A lone phenylalanine, at the end of a strand that runs beside a patch of helices, is the landmark of this site on a bacterial MaoC family dehydratase. A 91-residue minibinder was varied against it, each round starting from the best design so far, called the template. All structures and binding outcomes were computed estimates, and none was measured.

Target sequence: MYEDIQDLKEDYIFPKSEHAPITRTMLALYAGASGDHNPIHIDIDFAKKAGLTDVIAHGMLIMSMASKSLTDIFLHENIKEIDVKFVSITKIGDRPIFNASVLRKKIHKNKRLLDLKISISDQNGDIKLDGTAKIELSDES

Starting binder sequence: VEILFFLFFFILLLDAIENGDGKKVKKILKAFKKMAKKYDGSYDKKLFKKFMKMLSKPSEDSFKITREEMRELFKNSSDEFQEVFKELFSQ

Modelled complex:
């Protein structure tokens, strides 16, 4: 998509990318795979007693979606850091949307670095995950 | 190279989860357990345990990962580990 990432400028806004809507099946599979068996992600009766309308997605499932979006743009070896906050819960049926923009481009120890602002939002623009990523560009890549 | 293994495994697992493919999830985890067992001789040893802990990170309000941390996790990985991992990924 971005064949020459060397030409990215500050304030550039990447095209949004949409992930699959959150389903209970996804959460059941993630719980089994991750070992995070917190009933807030699994047991709808438990979630309702806690004041929610349904089970909620694991934060790390949403993090994995952000990671996938980054690796669709950049080689994984170029991703130096991902640093995010989990801002709000992600509900069943929410449609996660990855957003990214270039905050700054700089030289450090003879390497070009991009600092990105990144987020996952839902279809209503509500932020679920928000933070930064640092990308180290290869000199001749 | 080590961040490669974590991100690829994570992305492959996510793809299976997004498609609701529980058989593929089980296959991927079995392959990862096999690699962890071969590397350290037990299911519950270092690499598998650290990877699973990262996936299951509890309700903390933030998450940060660096390339150096990933390199540390995979620093003792073998060519055999790489071969199994490549077999699990599609181009």

## Round 1: Positions 10, 20, 66 and 67

The binder substitutions p.Phe10Asn, p.Gly20Leu, p.Thr66Leu and p.Arg67Tyr scored below the starting design. Neither protein could be placed reliably on the target, so contacts could not explain the difference.

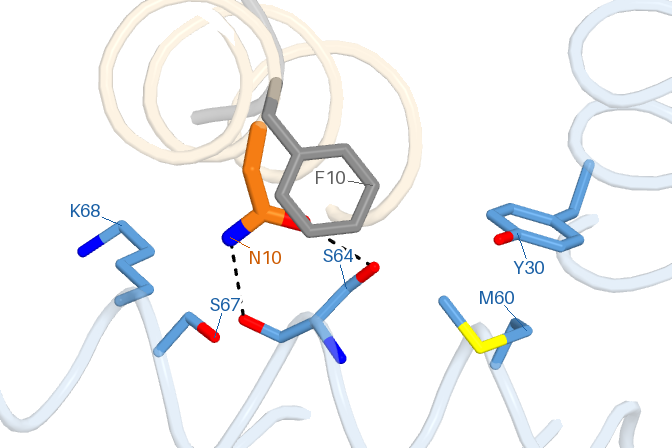
Binder p.Phe10Asn near target Met60 and Ser64, with the old side chain gray, the new one orange and target residues blue. Each close-up shows one of several predicted models, with close polar atoms joined by dashes; the text goes by what most predictions agree on, which may be fewer bonds.

## Round 2: Positions 17 and 67

Pairing p.Ile17Leu with p.Arg67Gln was computed to be unfavorable. One reshaped a hydrophobic side chain and the other removed a charge, but the binding geometry remained too uncertain to interpret.

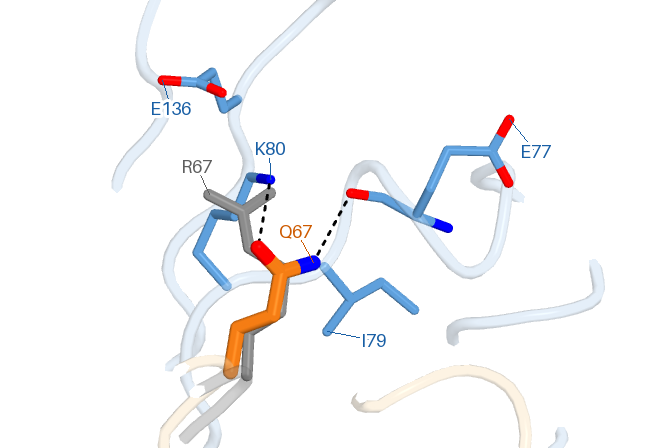
Binder p.Arg67Gln with target Glu77, Lys80 and Glu136.

## Round 3: The strand and its approach

Predicted affinity decreased with p.Glu60Ala, p.Phe63Glu and p.Ile65Val. The binder's strand became less hydrophobic, again without a dependable model of the complex. The starting design remained the template.

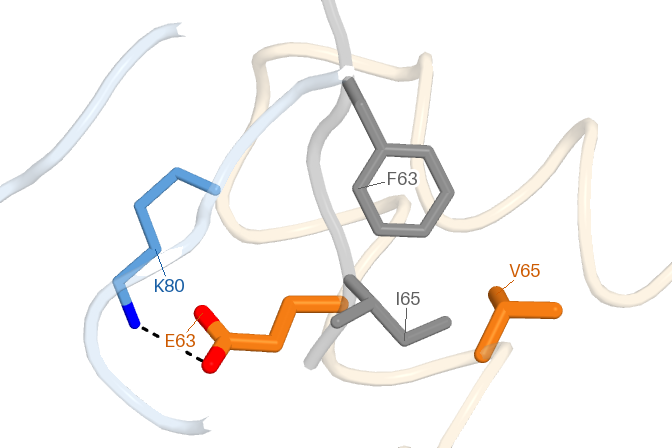
Binder p.Phe63Glu and p.Ile65Val near target Lys80, with the old binder overlaid on the new pose.

## Round 4: Positions 4, 11 and 58

Together, p.Leu4Ala, p.Ile11Arg and p.Pro58Glu scored above the template and were carried forward.

A credible interface now emerged. In the binder's first helix, Ala4 rested against target His76 and Glu77. Binder Arg11 lay along target Lys68, hydrogen-bonded to its backbone and to Thr71, and formed a salt bridge with Asp72. Arginine suits such a surface because its long stem can pack while its charged tip donates hydrogen bonds. Binder Glu58, however, sat near the similarly negative target Asp36. The helix substitutions plausibly outweighed that repulsion, though neither was tested alone.

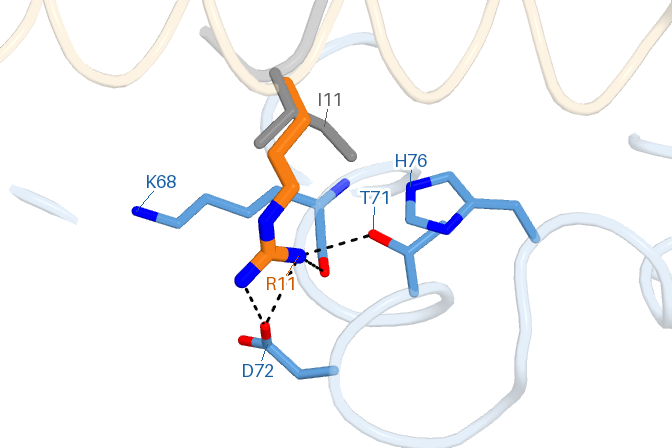
Binder p.Ile11Arg with target Lys68, Thr71 and Asp72.

## Round 5: The third helix and following loop

The set p.Met54Leu, p.Ser56Val, p.Glu58Pro and p.Asp61Gly was predicted to be advantageous and gave the next template.

The restored binder Pro58 made no lasting contact, but removed the like charge near target Asp36. Binder Val56 still touched Asp36, while giving up serine's contact with target Ser34. Position 54 only grazed target Met60 either way, and Gly61 preserved a backbone hydrogen bond to target Phe86. Elsewhere, binder Lys57 settled against Phe86, and Lys64 lost its salt bridge to target Asp83. Relief of repulsion was a reasonable, unproven explanation.

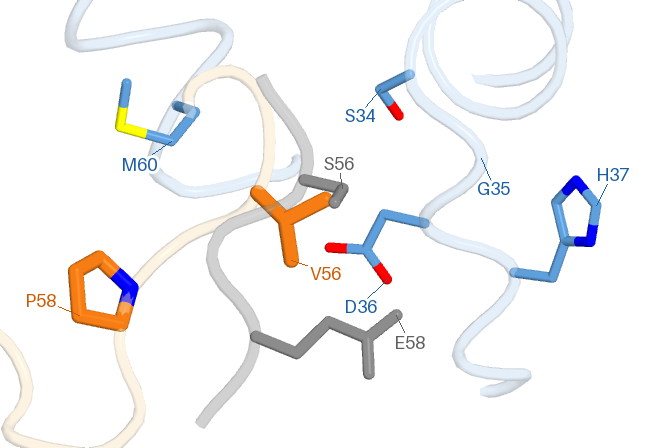
Binder p.Ser56Val and p.Glu58Pro with target Ser34, Asp36 and Met60.

## Round 6: Positions 55 and 64

With p.Leu55Glu and p.Lys64Leu, predicted affinity decreased sharply, and the template stood.

Binder Leu55 had nestled against target Ser34 and made a backbone hydrogen bond to Tyr30, while binder Lys64 had lain beside target Glu81 and Asp83. The variant could not be positioned reliably. Adding charge at a packed position and removing a positive charge beside acidic residues could both have contributed.

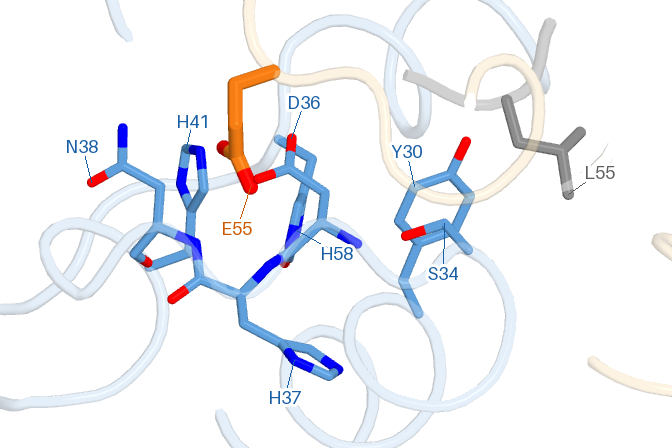
Binder p.Leu55Glu overlaid on the earlier pose, near target Tyr30, Ser34 and Asp36.

## Round 7: Positions 4 and 29

A variant carrying p.Ala4Ser and p.Leu29His scored far below the template and was dropped.

Binder Ser4 kept its contact with target His76 but lost Glu77. Binder His29 touched target Ala33, as leucine had, and added a hydrogen bond to the Gly32 backbone. Despite other gains, binder Phe10 lost target Met63, Leu14 lost Ser64, and Lys57 lost Phe86. The new contacts apparently did not compensate for disturbed packing.

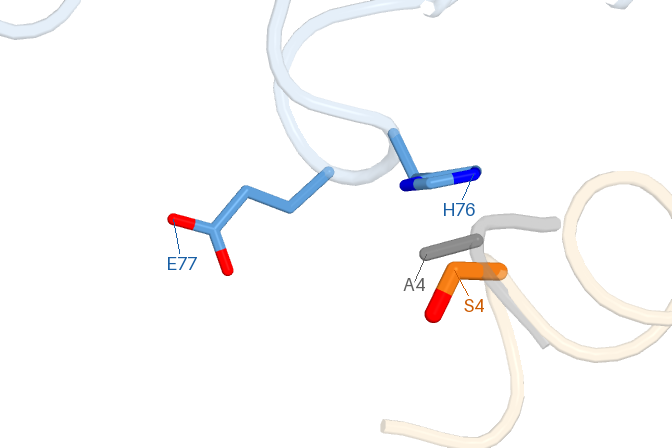
Binder p.Ala4Ser with target His76 and Glu77.

## Round 8: Positions 55 and 67

The combination of p.Leu55Met and p.Arg67Ala was computed to be unfavorable and was not kept.

Binder Met55 retained leucine's contacts and added packing against target Tyr30. Binder Ala67 preserved the backbone pairing with target Lys80, but lost arginine's salt bridge to Glu136 and hydrogen bond to the Glu77 backbone. That made the shortened side chain the likelier cause, although methionine could not be cleared.

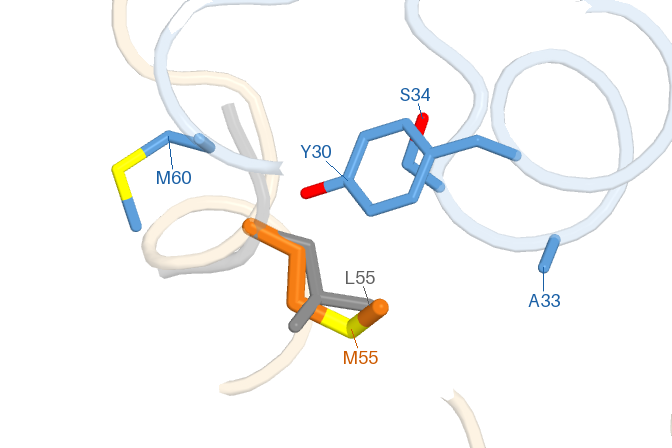
Binder p.Leu55Met with target Tyr30, Ser34 and Met60.

## Round 9: Positions 4 and 55

Introducing p.Ala4Asp and p.Leu55Asp was predicted to be severely damaging, leaving the template unchanged.

Binder Asp4 stayed beside target His76 but lost Glu77, consistent with repulsion between acids. Binder Asp55, short and charged, kept none of leucine's hold on target Tyr30 and Ser34. Other losses included the salt bridge from binder Arg67 to target Glu136.

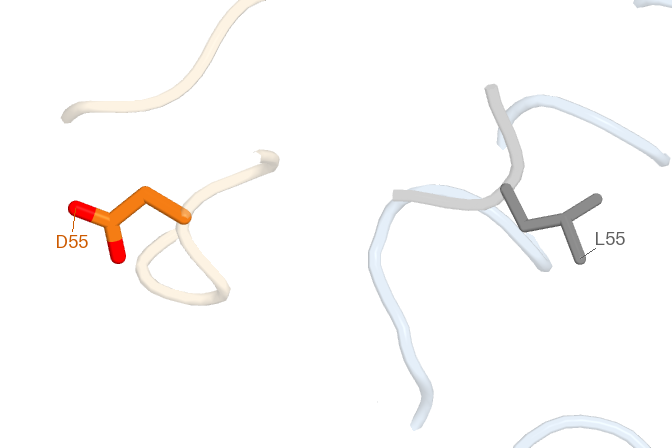
Binder p.Leu55Asp, with the old binder overlaid on the new pose and no target residue near enough to draw.

## Round 10: Positions 7 and 89

Predicted affinity decreased steeply after p.Leu7Met and p.Phe89Ser, and neither was retained.

Binder Leu7 had touched target Ile79, whereas methionine lay against the more polar Thr71 and His76. Binder position 89 had no persistent target contact in either form. Losing phenylalanine might have weakened the binder's own fold, but the interface contacts could not settle that.

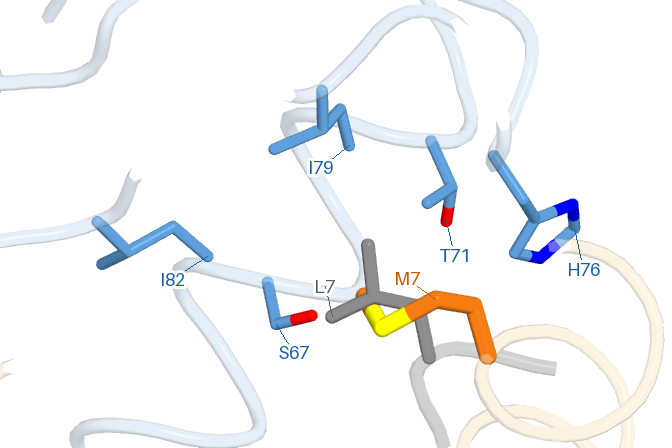
Binder p.Leu7Met with target Thr71, His76 and Ile79.

## Round 11: Neighbors in the strand

The pair p.Ile65Val and p.Thr66Ser scored below the template and was set aside.

Binder Val65 maintained the backbone hydrogen bond to target Ile82 but lost isoleucine's packing against it, while Ser66 still touched target Glu81. Binder Arg67 also lost its hydrogen bond to target Glu77. Side-chain bulk therefore seemed to matter even where strand pairing survived.

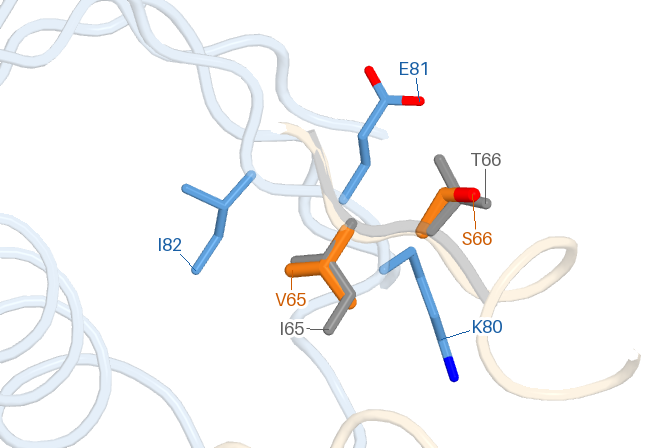
Binder p.Ile65Val and p.Thr66Ser with target Lys80, Glu81 and Ile82.

## Round 12: Positions 18 and 62

Combining p.Glu18Gln with p.Ser62Thr was computed to be strongly unfavorable, so the template stayed.

Binder Glu18 had touched target Ala20 and formed a salt bridge with Lys68. Neutral glutamine instead hydrogen-bonded to target His19 and leaned on Met26. Binder Thr62 kept serine's contact with target Lys85, leaving the lost charge pair as the leading suspect.

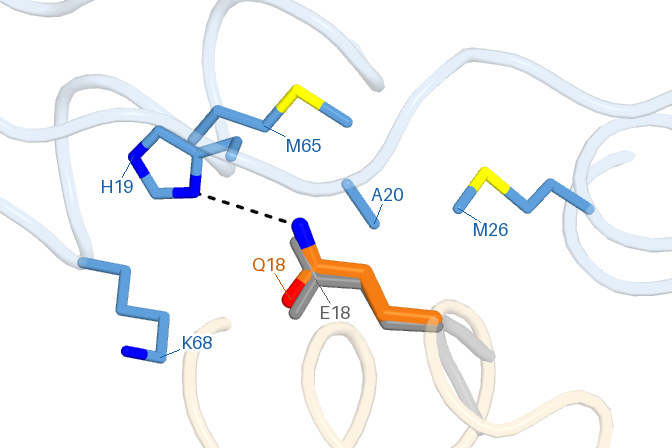
Binder p.Glu18Gln with target His19, Met26 and Lys68.

## Round 13: Positions 14, 55, 56 and 64

The substitutions p.Leu14Phe, p.Leu55Asn, p.Val56Leu and p.Lys64Val scored far below the template and were discarded.

Binder Leu14 had fitted against target Ser64, Met65 and Lys68, where a phenyl ring might have been too bulky. Positions 55 and 64 also lost their hydrophobic and positive character, respectively. With no trustworthy placement for the variant, these effects could not be separated.

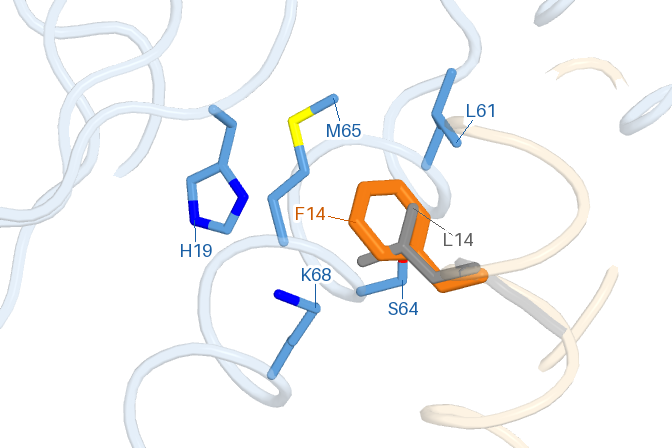
Binder p.Leu14Phe with target Ser64, Met65 and Lys68.

## Round 14: Positions 29 and 63

Predicted affinity increased with p.Leu29Arg and p.Phe63Tyr, and both entered the template.

Binder Arg29 preserved leucine's packing against target Ala33 and added a hydrogen bond to its backbone. Binder Tyr63, like phenylalanine, sat among target Met60, Met63 and Phe86 while pairing with the Val84 backbone. Binder Lys64 gained a salt bridge to target Glu81, though that had also appeared in unfavorable variants. Adding polar contacts while preserving packing probably helped, but neither substitution could be credited alone.

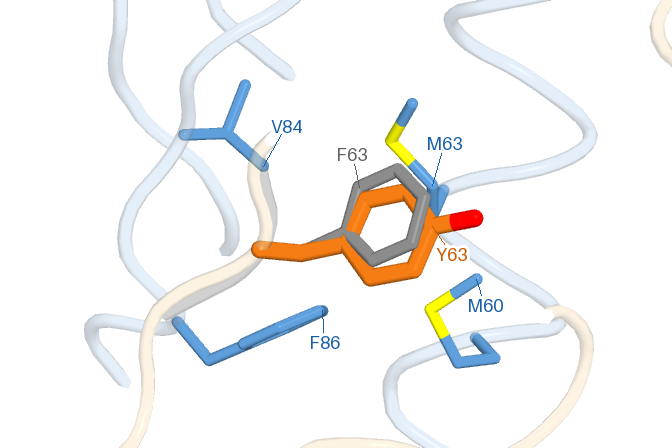
Binder p.Phe63Tyr with target Met60, Met63, Val84 and Phe86.

## Round 15: Positions 17 and 55

Together, p.Ile17Val and p.Leu55Ala were predicted to be highly damaging and were not adopted.

Binder Ile17 had covered target Met26, Leu29 and Tyr30, and binder Leu55 had met target Ser34. With both shortened, the model no longer defined a clear complex. Both replacements were nonpolar, suggesting that this region needed sufficient volume as well as hydrophobicity.

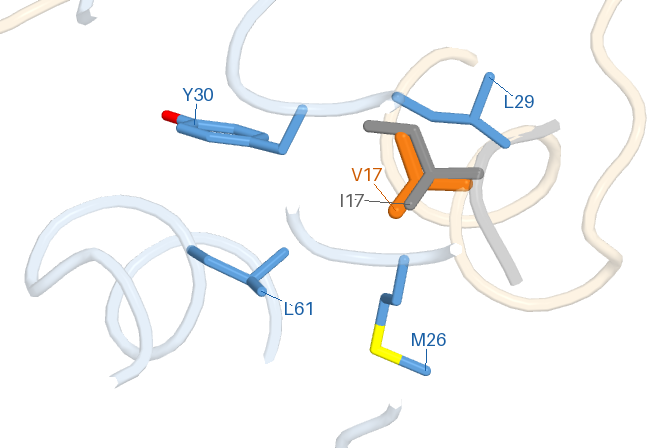
Binder p.Ile17Val with target Met26, Leu29 and Tyr30.

## Round 16: Positions 3, 29, 55 and 57

The set p.Ile3Leu, p.Arg29Gln, p.Leu55Val and p.Lys57His scored far below the template and was rejected.

Binder Ile3 had only brushed target Ile79 and Lys80, whereas binder Arg29, Leu55 and Lys57 had engaged target Ala33, Ser34 and Phe86, respectively. The variant's placement was uncertain. Valine's shorter reach and poorer fit in helices offered one possible reason among several.

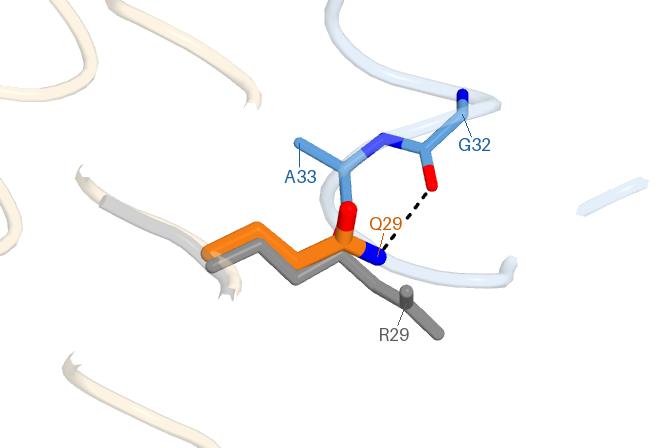
Binder p.Arg29Gln with target Gly32 and Ala33.

## The resulting design

The best design came from round 14 and scored far above the start. It carried p.Leu4Ala, p.Ile11Arg, p.Leu29Arg, p.Met54Leu, p.Ser56Val, p.Asp61Gly and p.Phe63Tyr.

Final binder sequence: VEIAFFLFFFRLLLDAIENGDGKKVKKIRKAFKKMAKKYDGSYDKKLFKKFMKLLVKPSEGSYKITREEMRELFKNSSDEFQEVFKELFSQ

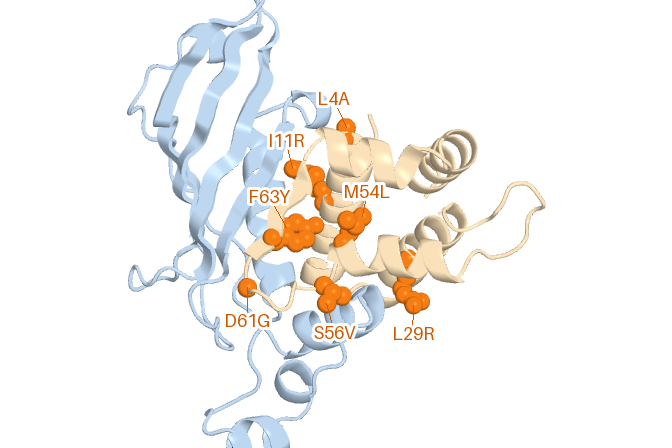
The final complex, with the target pale blue, the binder pale orange and side chains differing from the start as orange spheres.

## What the predictions favored

The predictions favored a first helix combining close packing with complementary charges. A small Ala4 sat against target His76 and Glu77, while binder Leu7, Phe10, Leu14 and Ile17 supplied hydrophobic bulk. Positive Arg11 met target Asp72, and acidic binder Asp15 and Glu18 met target Lys68.

Along the target's strand, they favored backbone pairing through binder positions 61, 63, 65 and 67. This was supported by an aromatic ring at 63, isoleucine at 65, and positive side chains at 64 and 67 facing target Glu81 and Glu136. Near target Ala33 and Ser34, the preferred binder had arginine at 29 and leucine at 55. Every variant replacing Leu55 scored lower, the methionine variant least severely, although each also carried other substitutions.

Because all the substitutions came in groups, these preferences remained inferences. The predictions argued against acids beside target Asp36 or Glu77, neutralizing binder Glu18 or Arg67, making position 55 polar, and shortening the hydrophobic side chains at 17, 55 and 65.